# Designing a minibinder for a BIG2 domain-containing protein

The target is a BIG2 domain-containing protein from Holophagaceae.

Target sequence: MLFAAVALMAACGGGRDPRQLVVEPEAPAVLVGETLALTARAPGDGAADAEWEVQEPYGGGLLHSQGSRVTYVPPEAAGTYHLVLRTPGHKQTVEVQVLPSPALEPLSPRIAPGSSVTFRVRMRGLPRDTAVWTVAEAEGGEITADGRYTAPRRPGVYHVTATSTSDPSASARATVTVGAD

Starting binder: MKVRVRNLGKFEEEVEIEPGKVAYLKLSDDVRLMIFKFEGELVVMVQYKKGNESKVYELKENGEFEIEELD

Computed backbone of the complex, before any changes:
């Protein structure tokens, strides 16, 4: 009983409109190139009448947009998008984050000491593929501005990161295994 | 998986679809496609923007585009 009472107090604490639906997941986010399922819930079966639409003209698409459960298909451009959820007498907006999906190749190269490998990255969802390249370990070798990594002489595991010049929060990391011959 | 996309007399393209991923194809400034497998079915969604109007719909038979699975 105590846990149930606490949960109800939290759910009831904010001037709640009884037509307000709970949308899961909270703070929805999806990578460019993937899809996201969203579910609306209400006491009883009020969510069964929900209709969904995307507010932005190139904001992606919806599968099964009638009912409590929808699948959102994001556009190729990362950004903030809005789904409009309608039930009888009520309209509600759901904010969805569409995140960049960097694709870094190779992800797990195994190379000899002192040898080189060239990394390539696509910054899916961003206007440009350009990146800043870094090596996490101070003694982890060197990497050029165009993604050519040269391993150190010491065997070990090192990490190469590509960080978007368009969005510093968008990055991908490769793990390089440098072996003794 | 390869899919052929044809806009009746205007273009023909082949698109590779990675498992579990959405393929994006920009046909013009106003027309874009999203192509993917969902629950075992090939789904094509068309995004149109024309004038003051924007629509997204799932492509069915007899649409402006012909879609052919090449496997």
């Amino acid at each position: 009983m105590l846990f149930a009472a606490v949960a109800l107090m939290a759910a009831c604490g904010g001037g709640r409109d009884p037509r307000q639906l709970v949308v899961e997941p909270e703070a929805p986010a999806v990578l460019v190139g993937e899809t996201l399922a969203l579910t609306a819930r209400a006491p009883g079966d009020g969510a069964a009448d929900a209709e969904w639409e995307v507010q932005e003209p190139y904001g992606g698409g919806l599968l099964h947009s009638q009912g409590s459960r929808v699948t959102y298909v994001p556009p190729e451009a990362a950004g903030t998008y809005h789904l409009v959820l309608r039930t009888p007498g009520h309209k509600q907006t759901v904010e969805v984050q569409v995140l960049p999906s960097p694709a870094l190749e190779p992800l797990s190269p195994r190379i000899a000491p002192g040898s080189s490998v060239t990394f390539r990255v696509r910054m899916r969802g961003l206007p440009r593929d350009t990146a800043v390249w870094t090596v996490a370990e101070a003694e982890g070798g060197e990497i050029t501005a165009d993604g050519r990594y040269t391993a150190p002489r010491r065997p070990g595991v090192y990490h190469v990161t590509a960080t978007s010049t368009s969005d510093p929060s968008a990055s991908a990391r490769a793990t390089v295994t440098v072996g003794a011959d | 998986m390869k899919v052929r996309v044809r806009n009746l007399g205007k273009f023909e393209e082949e698109v590779e679809i990675e498992p579990g991923k959405v393929a994006y194809l920009k046909l013009s400034d106003d027309v874009r496609l999203m192509i993917f497998k969902f629950e075992g079915e090939l789904v094509v969604m068309v995004q149109y923007k024309k004038g003051n109007e924007s629509k997204v719909y799932e492509l069915k038979e007899n649409g402006e585009f012909e879609i052919e699975e090449l496997d």

All structures and outcomes here are computed rather than measured, with each effect judged by comparing predicted interfaces.

## The central strands and a flanking loop

Is Y24W harmful or helpful to the complex? The binder's Y24, on strand 3, rests against target V32, G33, P75 and E76 and hydrogen bonds to the target backbone at G33 and P74. The prediction is that it is very harmful, so the starting design remains the incumbent, the best so far. No reliable bound arrangement emerges. Tryptophan is larger and lacks tyrosine's hydroxyl, so it probably cannot reproduce the same fit and hydrogen bonding.

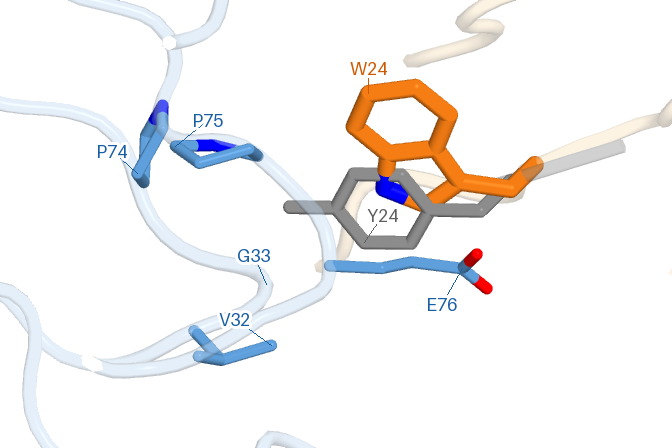
Y24W, with the old side chain in gray, the new one in orange, and target V32, G33, P74, P75 and E76 in blue. Only one of the repeated predictions is pictured each time, with dashes for its possible hydrogen bonds; the discussion ignores those that don't recur across predictions.

Would E39D strengthen the binder's grip? E39 sits in a binder loop and only grazes target H64. No, predicted binding stays roughly where it was, and the incumbent stands. The shorter aspartate makes no lasting contact, but there was apparently little to lose.

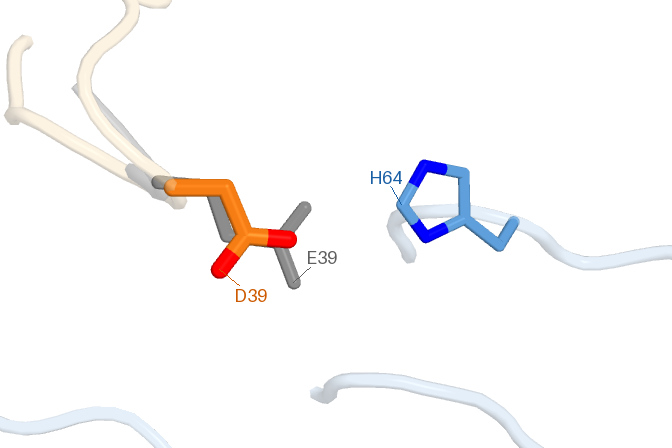
E39D beside target H64.

Would you keep F36V or drop it? On binder strand 4, F36 lies against target L63 and V73. It could go either way: modelled binding hardly shifts, and the substitution is not carried forward. Valine just brushes target T35 and L63, while binder V22 gains contact with target E34, and binder V43 with target L63. These gains may offset the missing ring.

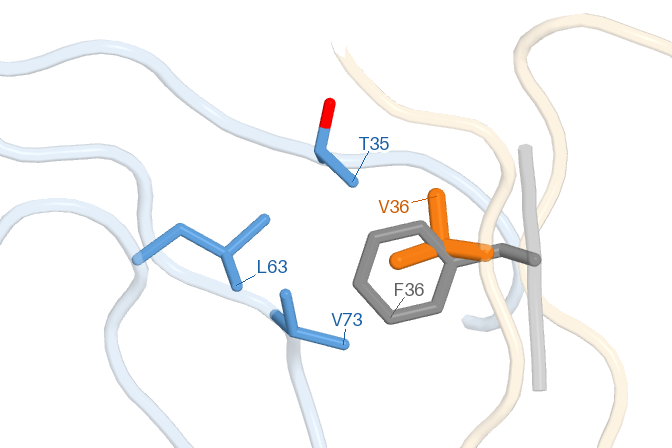
F36V with target T35, L63 and V73.

How does Y24N/S54L/E58F change affinity? Besides the tyrosine that bonds to the target backbone, this variant replaces two residues on binder strand 6: S54, which touches target P57 and hydrogen bonds to its backbone, and E58, which skims target L63. Predicted affinity falls sharply, and the variant is dropped. The binder cannot be placed with confidence. Losing Y24 is a plausible cause, given Y24W, but the three effects cannot be separated.

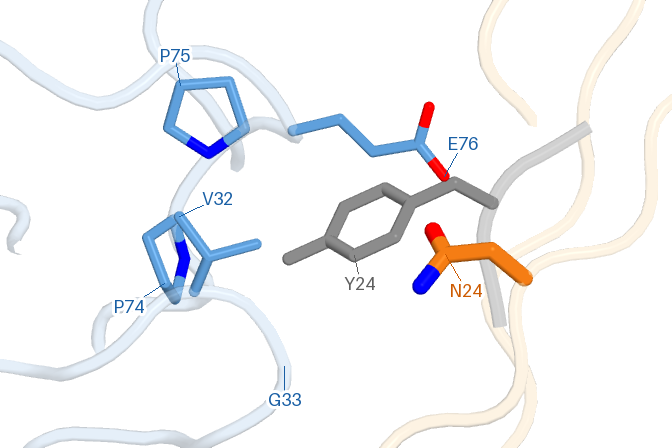
Y24N with target V32, G33, P74, P75 and E76.

Does I35F/F38H/Q47L help or harm the complex? On binder strand 4, I35 has no stable target contact, while F38 leans on target L63, H64 and T71. Q47, on strand 5, meets target Y58. The combination does great harm in the prediction and is set aside. With no dependable complex to inspect, the cause is open: histidine may be too polar for target L63, or the added bulk at position 35 may disturb the binder's own fold.

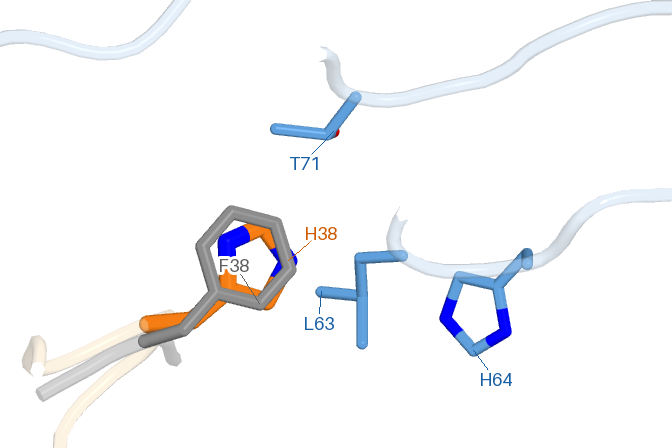
F38H with target L63, H64 and T71.

Would R32L/M34A/F36Y tighten the grip? All three sit on binder strand 4, where R32 contacts target Y58, M34 covers target G60 and V73, and F36 meets target L63 and V73. No, the modelled grip is far weaker, and the incumbent stays.

The binder shifts position. Its L32 now touches target E76, A34 scarcely reaches target V73, and Y36 keeps the old ring's partners. Elsewhere, Y24 loses its hydrogen bond to target G33, M45 leaves target L63, and Q47 leaves target Y58. Removing methionine's long nonpolar side chain may leave a gap that unsettles the interface, though the other substitutions could contribute.

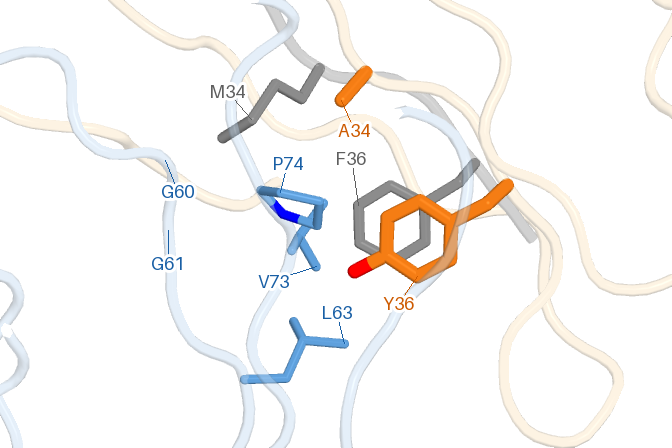
F36Y and M34A with target G60, G61, L63, V73 and P74.

## The target loops around Y58 and E34

Is Q47A one to keep or to drop? It trims the binder glutamine that lies against target Y58 down to a methyl group. Keep it: predicted binding improves, and this variant becomes the incumbent. Alanine still contacts target Y58, and the only other change is that binder M45 loses touch with target L62. The contacts alone don't explain the gain. Perhaps alanine meets the ring without the cost of confining a flexible, polar side chain.

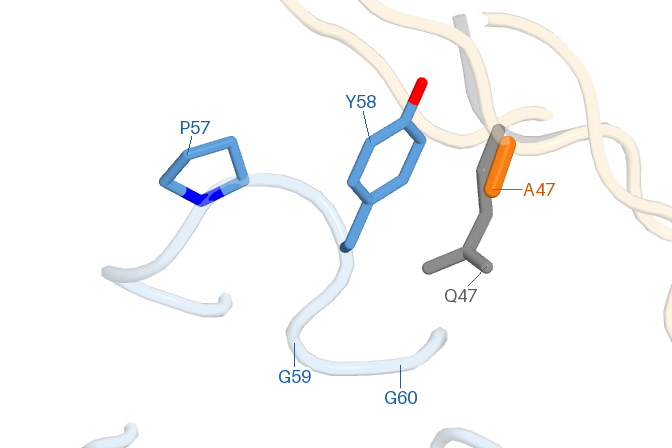
Q47A with target P57, Y58, G59 and G60.

What does K21N do to affinity? K21, in a binder loop, forms a salt bridge with target E34. The substitution is expected to lower affinity, so lysine stays. Asparagine makes only glancing contact with target G33 and E34. Being short and neutral, it cannot replace the charge pairing, which is the likely reason for the loss.

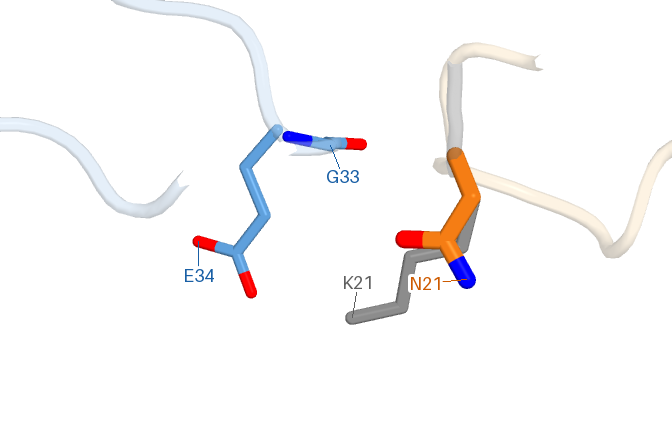
K21N with target G33 and E34.

Is K21R/M34S/I35N helpful or harmful? In the incumbent, K21 pairs with target E34, M34 rests on target G60 and V73, and I35 has no regular partner on the target. It is computed to be very harmful and is discarded. No trustworthy docking remains. Arginine preserves the charge, so suspicion falls more on the neighboring polar substitutions in strand 4, which could remove nonpolar packing both at the interface and within the binder.

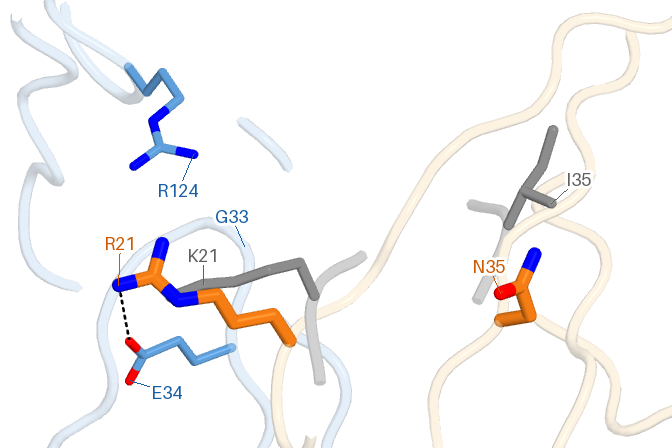
K21R and I35N with target G33, E34 and R124.

## The surface from target G60 to L63

Would V56L give the binder a firmer hold? V56, on binder strand 6, sits against target G60. No, the predicted hold weakens, and valine is retained. Leucine contacts target G61 instead, and the backbone of binder D29 loses its hydrogen bond to target Y58. Glycines let a partner come very close, so a longer side chain here may push the surfaces slightly out of alignment.

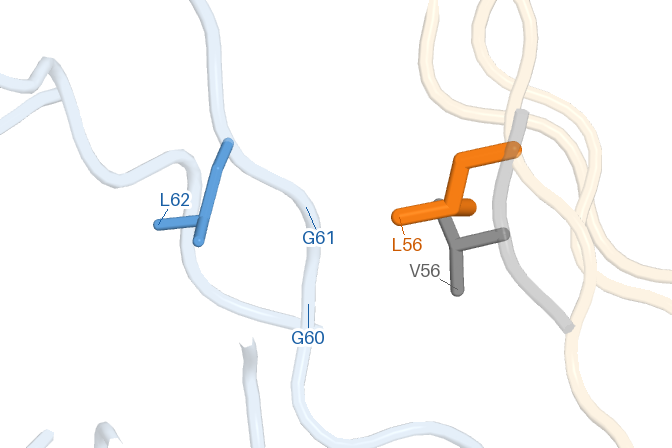
V56L with target G60, G61 and L62.

Should V22I/M34Q/F38Y/V56A be kept? The binder's loop residue V22 shares a backbone hydrogen bond with target G33 and nestles against target G33 and V73. M34 covers target G60 and V73, F38 meets target L63, H64 and T71, and V56 touches target G60. Drop it, because modelled binding suffers.

The binder moves, and new contacts appear. I22 keeps its backbone bond and lies along target G33, E34 and T35. Y38 adds a hydrogen bond to target T71, and A56 bonds backbone to backbone with target G60. Binder R32 and E39 form salt bridges with target E76 and R69 respectively, and F36 reaches target T35. However, Q34 only skims target V73 and P74, and Y24 loses both its contact with target V32 and its hydrogen bonds to the target backbone. Those losses seem to outweigh the gains, though no single substitution can be blamed.

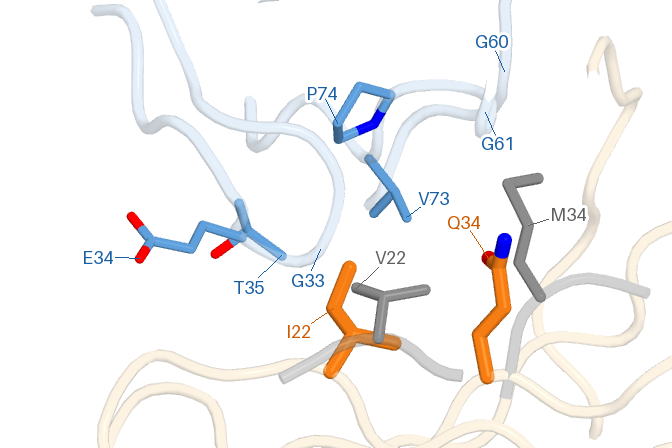
V22I and M34Q with target G33, E34, T35, G60, G61, V73 and P74.

How does K21R/M45L/S54V/Y57K affect affinity? Binder K21 pairs with target E34, and M45, on strand 5, lies over target G61, L63 and V73. S54 touches target P57, while Y57, also on binder strand 6, makes no consistent contact. Predicted affinity rises, and all four substitutions join Q47A in the new incumbent.

L45 keeps methionine's partners, V54 spans target P57 and Y58, and K57 still has no stable partner. R21 touches target G33 and hydrogen bonds to the backbone of target V32, but shows no salt bridge in this structure and sits near the like-charged target R124. Binder D29 and K49 lose their contacts with target Y58. Broader nonpolar contact from valine, or the less flexible leucine, might account for the gain, but neither is tested alone.

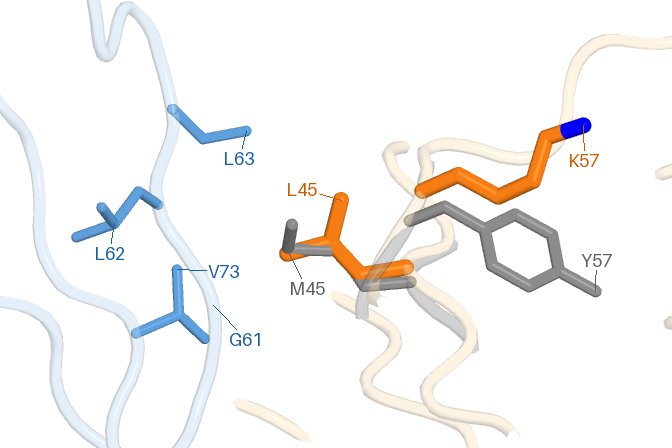
M45L and Y57K with target G61, L62, L63 and V73.

Does K2R/F36L/V56T harm the complex or help it? K2, on binder strand 1, has no lasting target contact, F36 rests on target L63 and V73, and V56 now only brushes target G60 and G61. It helps, according to the prediction, and the variant takes over as incumbent. R2 remains without a partner, L36 lightly touches target T35, L63 and V73, and T56 brushes the same glycines. These contacts offer no clear explanation, although they agree with F36V that position 36 can do without a ring.

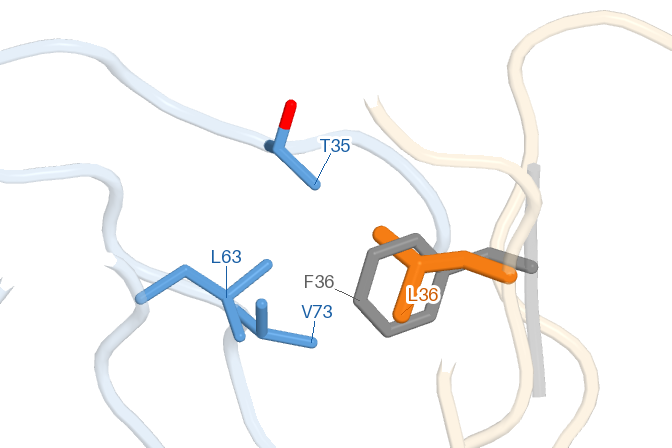
F36L with target T35, L63 and V73.

## The edges near target H64 and G33

Would E39S improve the grip? The binder's E39 still makes only faint contact with target H64. No, computed binding is about the same, and the incumbent is unchanged. Serine finds no steady partner, suggesting that the negative charge here contributes little.

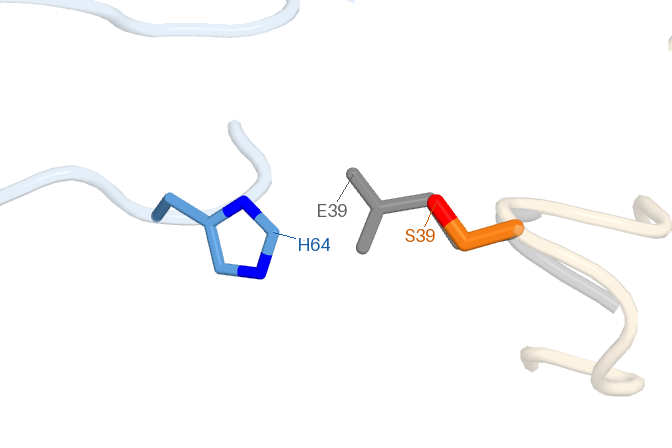
E39S beside target H64.

Would you keep or drop R21I/Y24S/D30E/F38M? In this incumbent, R21 does form a salt bridge with target E34, alongside its contacts with target V32 and G33. Y24 bonds to the target backbone at G33 and P74, the backbone of loop residue D30 bonds to target Y58, and F38 leans on target L63, H64 and T71. Drop it: predicted binding suffers badly. No convincing complex forms. Losing a charge pair and two aromatic side chains together probably removes too much of the interface.

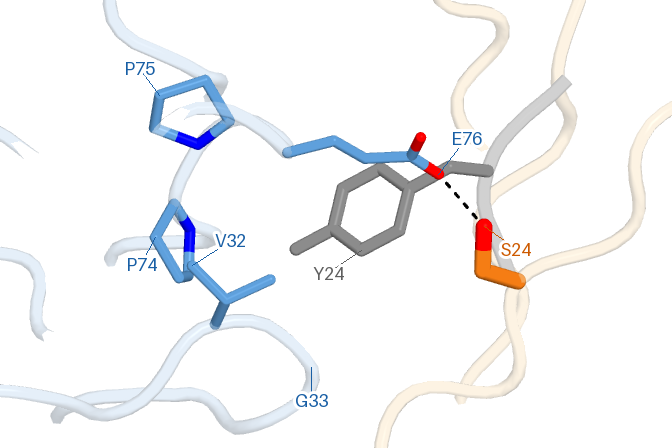
Y24S with target V32, G33, P74, P75 and E76.

How does E39Y change affinity? It puts a large ring in place of the binder glutamate that grazes target H64. Expected affinity is essentially unchanged, so glutamate stays. Tyrosine makes no persistent contact either, which fits a position on the fringe of the interface.

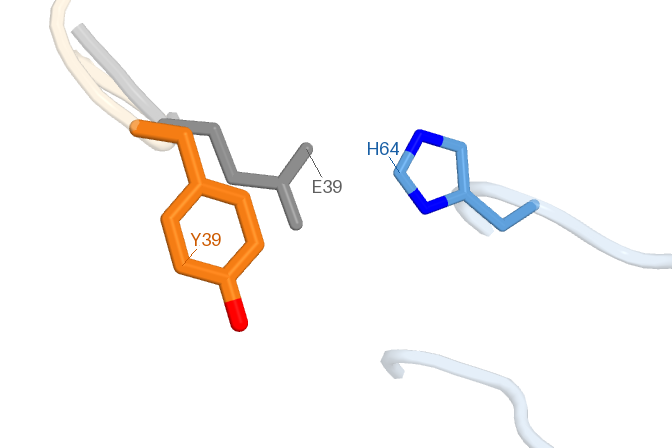
E39Y beside target H64.

## What this target wants from a binder

The best design overall carries K2R/K21R/F36L/M45L/Q47A/S54V/V56T/Y57K. Its interface is modelled with confidence, and it is predicted to bind far better than the starting design.

Final binder: MRVRVRNLGKFEEEVEIEPGRVAYLKLSDDVRLMILKFEGELVVLVAYKKGNEVKTKELKENGEFEIEELD

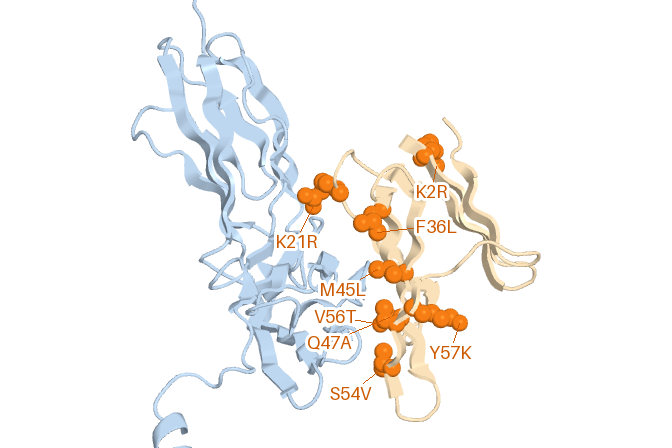
The whole final complex, with the target in pale blue, the binder in pale orange, and side chains that differ from the start as orange spheres.

The predictions favor tyrosine at binder position 24, where it combines ring packing with hydrogen bonds to the target backbone at G33 and P74. Nearby, they favor a long, positive side chain at 21 within reach of target E34, while V22 supplies a backbone bond to target G33.

Across target G60, G61, L63 and V73, the favored surface is nonpolar, built from binder M34, F38 and L45. Every variant that replaces M34 or F38 fares worse, although neither is ever changed alone. Around target P57 and Y58, the predictions prefer alanine to glutamine at 47 and, with less certainty, valine at 54. Binder R32 and the backbone of D30 complete the contact with target Y58.

Binder position 36 accepts smaller nonpolar residues, and 39 is indifferent to every replacement tried. The predictions argue against replacing Y24, even with tryptophan, against a short neutral residue at 21, against leucine at 56, and probably against a small or polar residue at 34. They also suggest that new salt bridges and hydrogen bonds are a poor trade if they come with a shift that pulls Y24 away from the target backbone.